A minibinder for the Legionella IcmL-like protein

The target is the IcmL-like protein of Legionella, possibly a single domain of it: MNKKYFCCMLFLSLYFSSIAHSFGDSYVTDWTQKTLIETLSASYFDTPQDVALVRKKYSQAAWEPMSAFFNKELKMIDKQKLVIHPKPLTEPKITNLTDCISDQCWRVNQSFNIPELHMNIDFSLLVVSASPSGDSPFLIQSVNMNVHHY

The starting design is a 71-residue minibinder: PAWWPEADEPLSAGDVDPNDPNLMLVAVDDDYMFLYDLKTKKSYYVKKASFASDEAFEEVVRRVQARSEAQ

Modelled complex:
Amino acid sequence: MNKKYFCCMLFLSLYFSSIAHSFGDSYVTDWTQKTLIETLSASYFDTPQDVALVRKKYSQAAWEPMSAFFNKELKMIDKQKLVIHPKPLTEPKITNLTDCISDQCWRVNQSFNIPELHMNIDFSLLVVSASPSGDSPFLIQSVNMNVHHY
Amino acid sequence: PAWWPEADEPLSAGDVDPNDPNLMLVAVDDDYMFLYDLKTKKSYYVKKASFASDEAFEEVVRRVQARSEAQ
Repeated sequence: MNKKYFCCMLFLSLYFSSIAHSFGDSYVTDWTQKTLIETLSASYFDTPQDVALVRKKYSQAAWEPMSAFFNKELKMIDKQKLVIHPKPLTEPKITNLTDCISDQCWRVNQSFNIPELHMNIDFSLLVVSASPSGDSPFLIQSVNMNVHHY
Repeated sequence: PAWWPEADEPLSAGDVDPNDPNLMLVAVDDDYMFLYDLKTKKSYYVKKASFASDEAFEEVVRRVQARSEAQ
């Protein structure tokens, strides 16, 4: 076998190992990113039904403080007829699980740019498994944000 | 501040009890810490400028956040 092809096979083996290591984590991080994009993709034409679908992915303890924090921005979106296009700045990543009581929770961090509102937000979310009979595999139990206006 | 809810004046460093179990750290921006009281459903902004230093402000943020996450 040519030595050049042998080296390529070794590199593919290393890549396969990295992918296998991430399999369990990718479901929750992909879900979290999708949920954050849905949450942040606010527009003046959102219906109460549109909002209700997103809210179901949050606990009351997560949704209420977050919506209170964004209250002024939501009013501005409605008044100025804005459509928000959030842009991920980082990949979603699971970090240390020191605040979890069970094996079924994850701390997920991800940063976004919201150009229409001139802000960057660093999210830190506590994500938990949801009921198997529910509409969603996960639930956001808590939300923390570092907000940077520019 | 433009994003502050139409409510009472912002709080100062001395007005915050970092050990209050009902206060949630929701957000931090350049000028404020945003707290939400889960029991009363009231929001509070605490002025960063009212702390003795940026380090003093960040220490209170860390304490409130650590307690909130331990629950």

The site combines a target strand, around N144 to V147, with a helical surface carrying E64, P65, A68 and F69. The binder's first strand pairs with the target strand through V26 and V28, while F34 and Y36 on its second strand rest against the helical surface. All structures and binding effects here are model predictions, not experimental findings.

The first variant, combining W3->Y, D29->E and F34->D, is predicted to be strongly unfavorable for binding. Originally binder W3 and F34 lie against target F69, and D29 against V147; the variant has no reliable placement. Putting a carboxylate on the nonpolar A68 and F69 patch is a plausible cause, though the three substitutions cannot be separated.

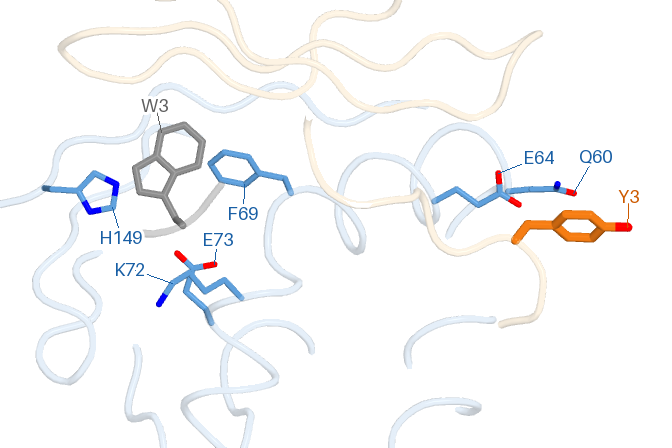
W3->Y, overlaid on the earlier pose near target F69, K72 and E73, with the old side chain gray, the new one orange and target residues blue. The close-ups each come from a single predicted structure, whose polar contacts are dashed; the text goes by what most predictions agree on, which may be fewer bonds.

The L38->F variant looks like a wash in the model. The leucine only grazes target A61, whereas the ring lies against A61 and P65. Binder F34 meanwhile loses target A68, which may offset the gain. The starting design remains the current lead.

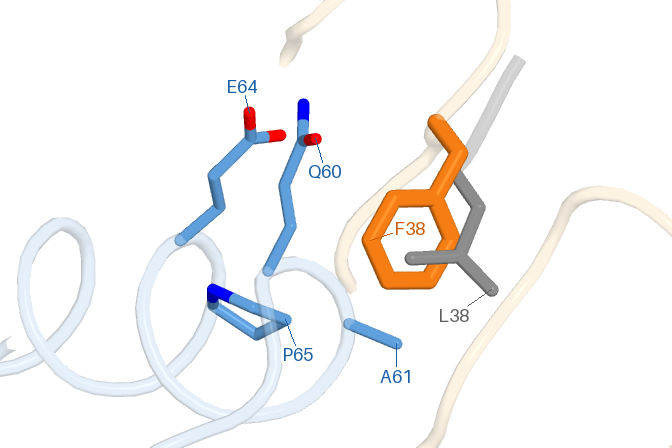
L38->F beside target A61 and P65.

With F34->L, Y36->K and K41->N together, the variant is expected to bind far more weakly than the current lead. No dependable pose emerges. Binder K41 had only brushed the target, so the likelier loss is the pair of aromatic rings that covered target P65, A68 and F69.

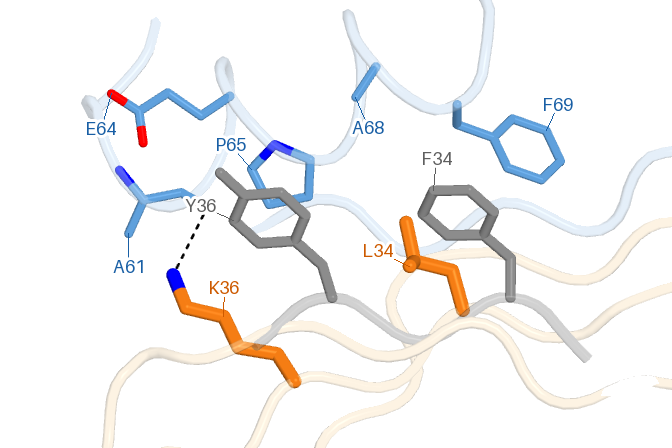
F34->L and Y36->K near target E64, P65, A68 and F69.

Swap in Y36->N alone and the design ends up a much weaker predicted binder. The tyrosine packs against target P65 and hydrogen-bonds to E64; with asparagine, the binder finds no convincing position. A short amide probably cannot cover the proline as the ring does, and this single change shows how much rests on the position.

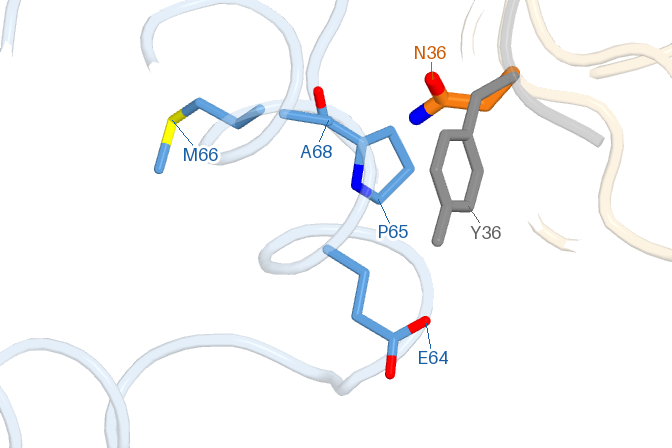
Y36->N, overlaid on the earlier pose near target E64 and P65.

With A2->L, predicted binding goes up. The alanine scarcely reaches target K72, and the leucine has no consistent partner, but the pose shifts and binder K41 comes to rest against target Q60. The contacts at position 2 do not explain the gain. This variant becomes the current lead.

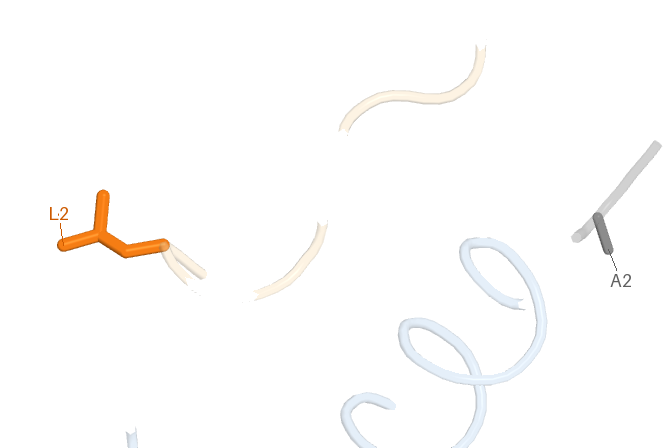
A2->L, with the old binder overlaid on the new pose and no target residue close enough to draw.

The V28->I variant is probably indistinguishable from the current lead in predicted binding. Both residues make the same backbone hydrogen bonds with target M145 and V147. Both are also beta-branched and suit a strand, so the extra carbon appears to add nothing. Valine stays.

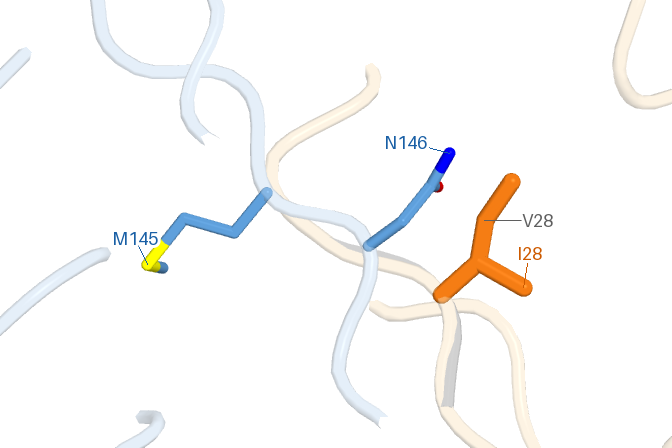
V28->I beside target M145 and N146.

The combination of P5->G, D8->P and D29->T is predicted to be favorable for binding. Binder P5 merely packed against target S67 and A68, whereas glycine, with its flexibility and free amide NH, forms backbone hydrogen bonds with S67 and N71. P8 settles on target A68, where aspartate had no lasting contact, and T29 adds target F69 to the existing V147 contact.

The binder's N-terminus also engages, P1 against target D46 and V51 and L2 against W63, although binder F34 leaves P65 and A68. All three substitutions enter the current lead and share the credit.

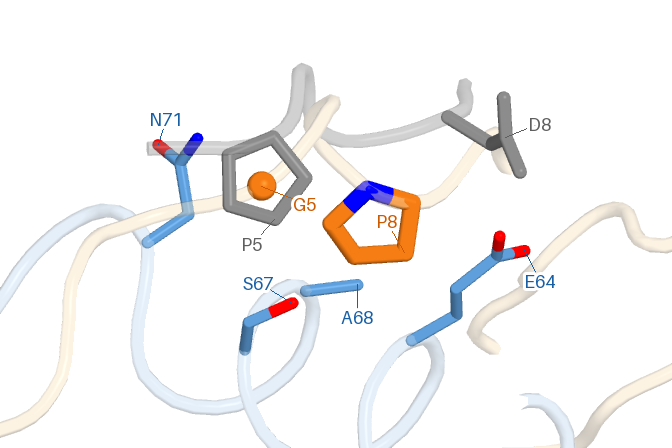
P5->G and D8->P near target S67, A68 and N71.

The variant carrying W3->E, W4->P and L25->Q looks like an improvement in the model. Binder E3 keeps the tryptophan's contact with target V51 and adds a salt bridge to R55 and a backbone hydrogen bond to S67. P4 retains only L74 from the broad patch that W4 covered, and Q25 bonds to target N144 through its side chain, where leucine used its backbone. Well-matched polar partners may be worth more here than bulk, though no substitution is isolated. This becomes the current lead.

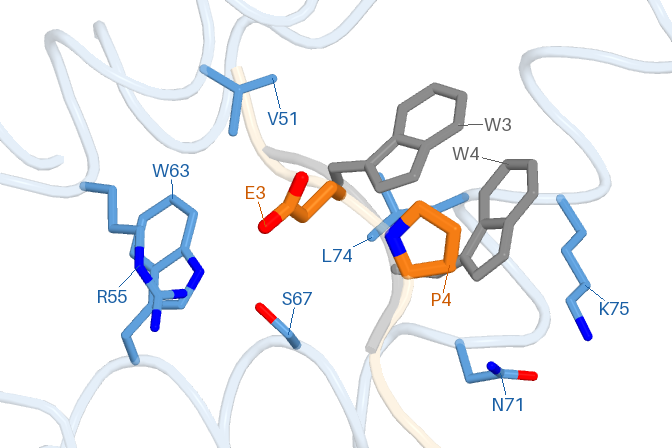
W3->E and W4->P near target V51, R55, S67 and L74.

With P1->N, P4->N and V28->L, the variant is expected to bind more weakly than the current lead. Binder P1 had nestled against target D46, D50, V51 and V54, and P4 against L74; both asparagines only skim the surface. L28 keeps the strand pairing, but binder L2 loses L74 and E3 loses V51. Removing two rigid, nonpolar prolines may unsettle the N-terminal segment.

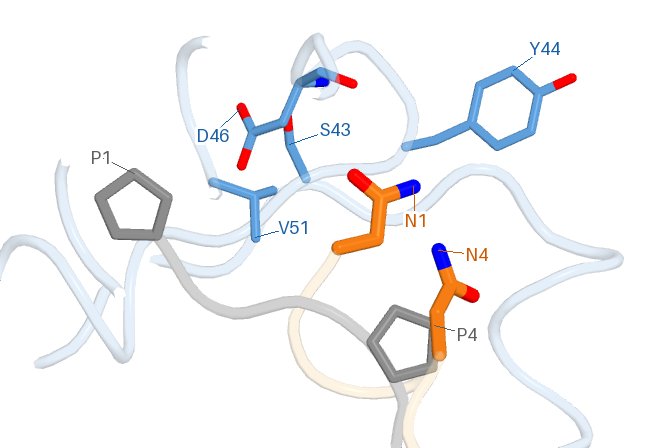
P1->N and P4->N, with the old binder overlaid on the new pose, near target S43, Y44, D46 and V51.

Introduce P4->A, Y36->W and Q71->T and the binder is predicted to perform just like the current lead, which is retained. Alanine still touches target L74, and binder position 71 gives up only a marginal contact with D99. Tryptophan covers target A61, E64 and P65 as tyrosine did, without the hydrogen bond to E64, suggesting that a large ring matters more than that bond.

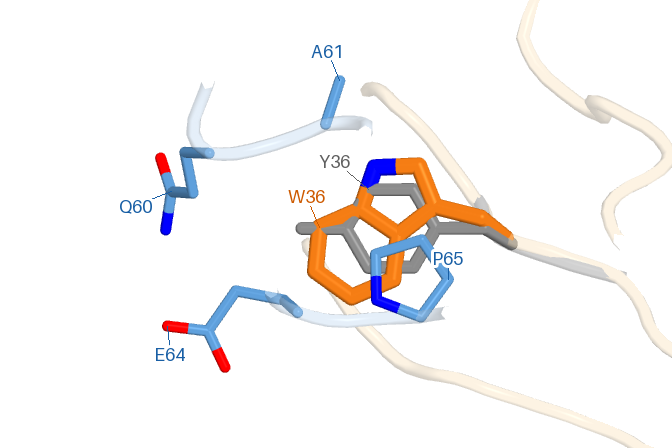
Y36->W against target A61, E64 and P65.

With P1->N, V26->W and F34->V, predicted binding falls steeply. N1 now hydrogen-bonds to the target backbone at E38, T39 and S41, W26 extends the valine's P65 contact to M66, V143 and M145, and V34 still meets F69, while binder Q25 loses its bond to N144. These contacts do not account for so large a drop. Crowding at position 26 or thinner coverage at 34 is possible.

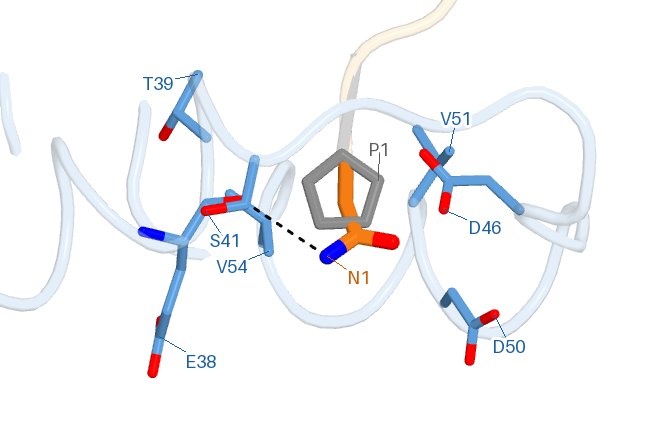
P1->N near target E38, T39, S41 and V51.

The Y36->H, K41->H and Q71->M variant is probably looser than the current lead, by the model's estimate. The smaller ring of H36 keeps target P65 but gives up A61 and E64. H41 trades packing on Q60 for a hydrogen bond to E64, and M71 has no regular partner. The new bond apparently does not repay the lost coverage.

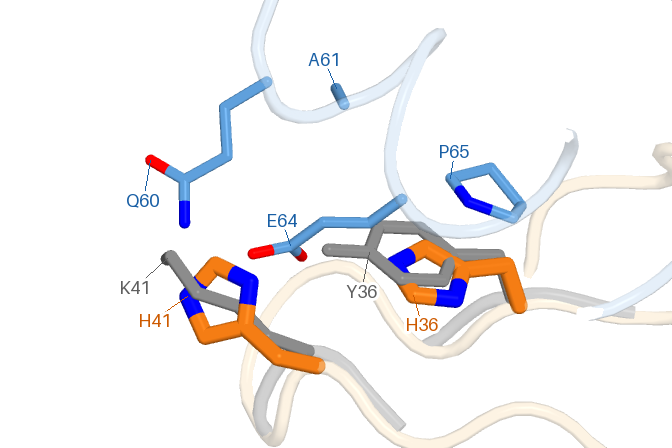
Y36->H and K41->H near target Q60, A61, E64 and P65.

Together, P4->W, M24->N and E69->A are predicted to be unfavorable for binding. The tryptophan spreads beyond target L74 to T39, V51, W63 and S67, but binder P1 loses D46, D50 and V51, so the large ring seems to displace an existing anchor. N24 drops the methionine's faint contacts, and binder A69 replaces packing on target R107 with a backbone hydrogen bond.

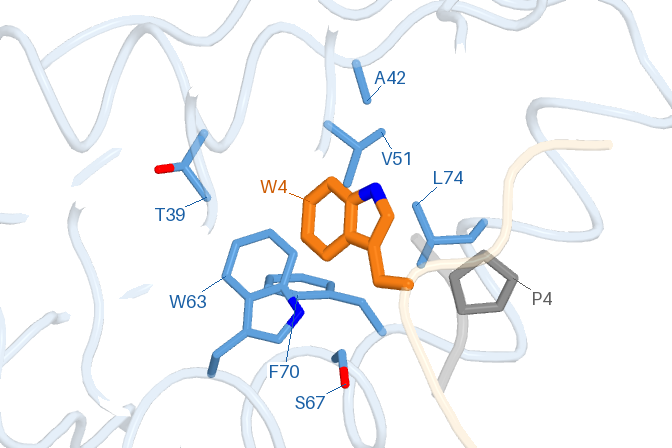
P4->W among target T39, V51, W63, S67 and L74.

The E6->M, Q25->S and V28->W variant looks like a step backward in the model. Binder position 6 stays peripheral, S25 still bonds to target N144, and W28 keeps the strand pairing while adding contact with N146. However, binder P8 leaves target A68 and T29 leaves F69. A bulky strand residue may alter how the binder sits against the helix.

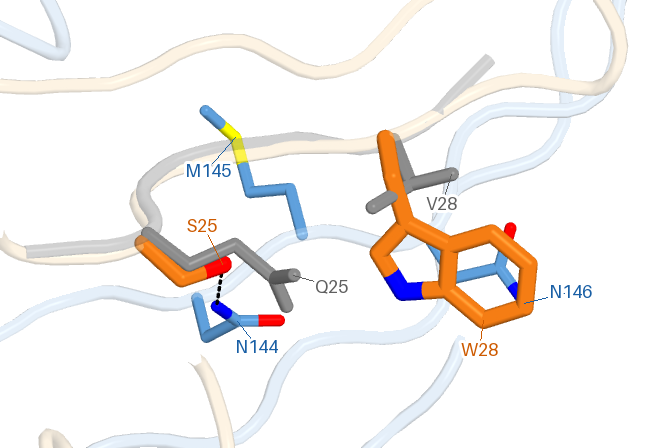
V28->W and Q25->S along target N144, M145 and N146.

The L2->V variant and the current lead are expected to bind equally well. Leucine by now sits among target T39, W63, F70 and L74; valine keeps this hydrophobic seat but touches S67 in place of F70. Binder E3 loses its backbone bond to S67 without evident cost. Either aliphatic residue seems adequate, and leucine stays.

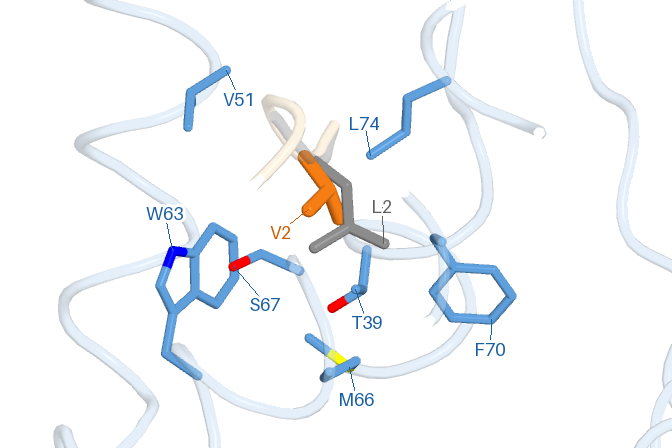
L2->V among target T39, W63, S67, F70 and L74.

Swap in T29->Y and the design ends up a weaker predicted binder. Tyrosine meets the same target residues as threonine, F69 and V147, while binder P8 loses A68. As this is a single substitution, the penalty belongs to position 29, where the ring perhaps takes up room without gaining a partner.

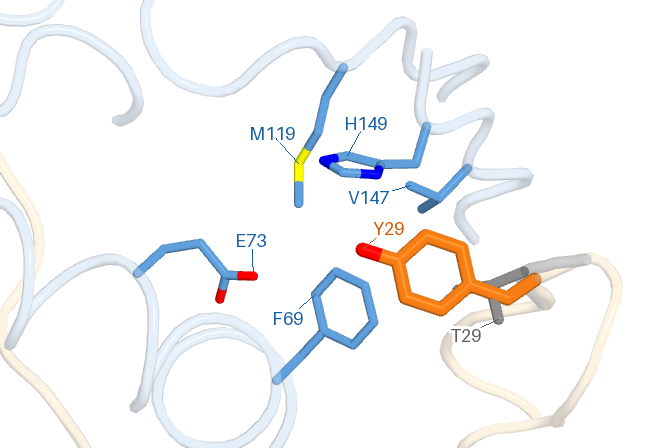
T29->Y near target F69 and V147.

With V28->L, Y36->Q and E69->Q, predicted binding drops sharply. The binder adopts a different pose: L28 no longer pairs with the target strand, binder Q69 leaves R107, and Q36 abandons target A61, E64 and P65 to graze F23. Since L28 preserved the pairing in an earlier variant, and an amide at 36 was damaging alone, loss of the tyrosine is the leading suspect.

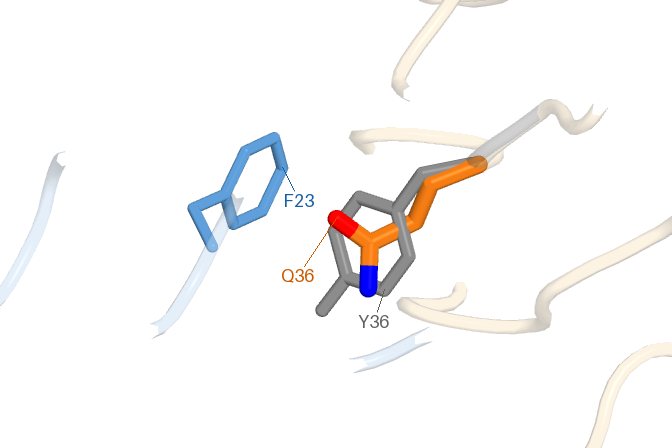
Y36->Q, with the old binder overlaid on the new pose, near target F23.

The E6->K, Y36->L and Q71->H variant is probably looser than the current lead, according to the model. Binder positions 6 and 71 remain marginal. Leucine holds target A61 and P65 but loses E64, and binder K41 slips off Q60. An aliphatic side chain seems to preserve the pose while only partly replacing the ring.

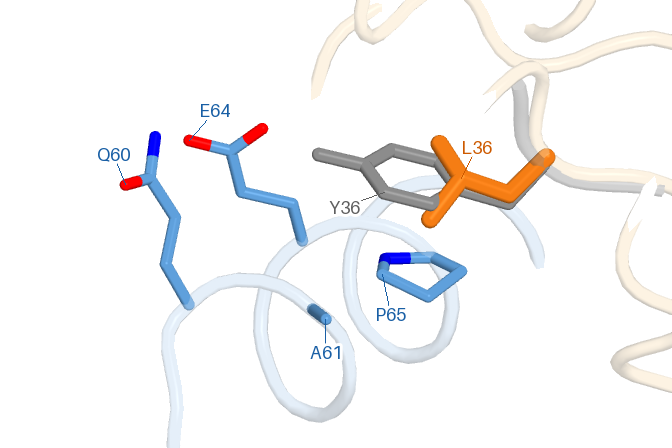
Y36->L near target A61, E64 and P65.

The set P4->V, A27->V and V28->T is predicted to be unfavorable for binding. V4 adds target K75, V27 adds V147, and T28 maintains the strand pairing. Yet binder E3 loses its bond to S67, P8 leaves A68 and T29 leaves F69. Extra bulk at position 27, which faces target F69 and M145, may push its neighbors away, though it is not tested alone.

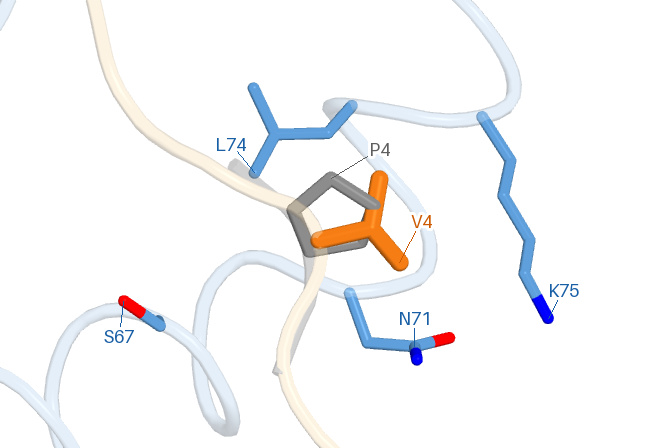
P4->V near target N71, L74 and K75.

The best design overall carries A2->L, W3->E, W4->P, P5->G, D8->P, L25->Q and D29->T. It has a confidently modelled interface and is predicted to bind far better than the start: PLEPGEAPEPLSAGDVDPNDPNLMQVAVTDDYMFLYDLKTKKSYYVKKASFASDEAFEEVVRRVQARSEAQ

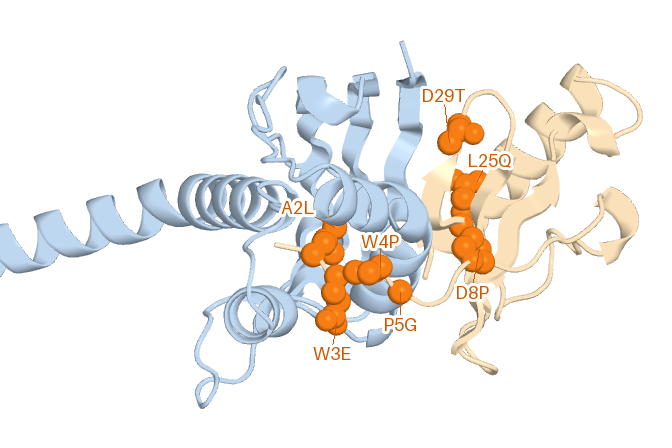
The final complex, target pale blue and binder pale orange, with side chains that differ from the start shown as orange spheres.

The predictions favor a binder that pairs with the target strand and covers the adjoining helix. Binder V26 and V28 supply backbone bonds to target M145 and V147, with Q25 bonding to N144 and a small A27 facing F69. Valine or isoleucine serves at 28, and threonine is preferred to tyrosine at 29. Position 36 calls for a large aromatic, tyrosine or tryptophan, over target A61, E64 and P65. Phenylalanine is the safest choice at 34, since every variant replacing it fares far worse, although always alongside other substitutions.

At the binder's N-terminus, the predictions favor P1 against target V51 and V54, leucine or valine at 2 against W63 and L74, glutamate at 3 opposite R55, proline or alanine at 4, glycine at 5 for backbone bonds, and P8 on A68. They argue against small or flexible polar residues at 36, bulky additions along the paired strand, and new contacts gained at the expense of established ones.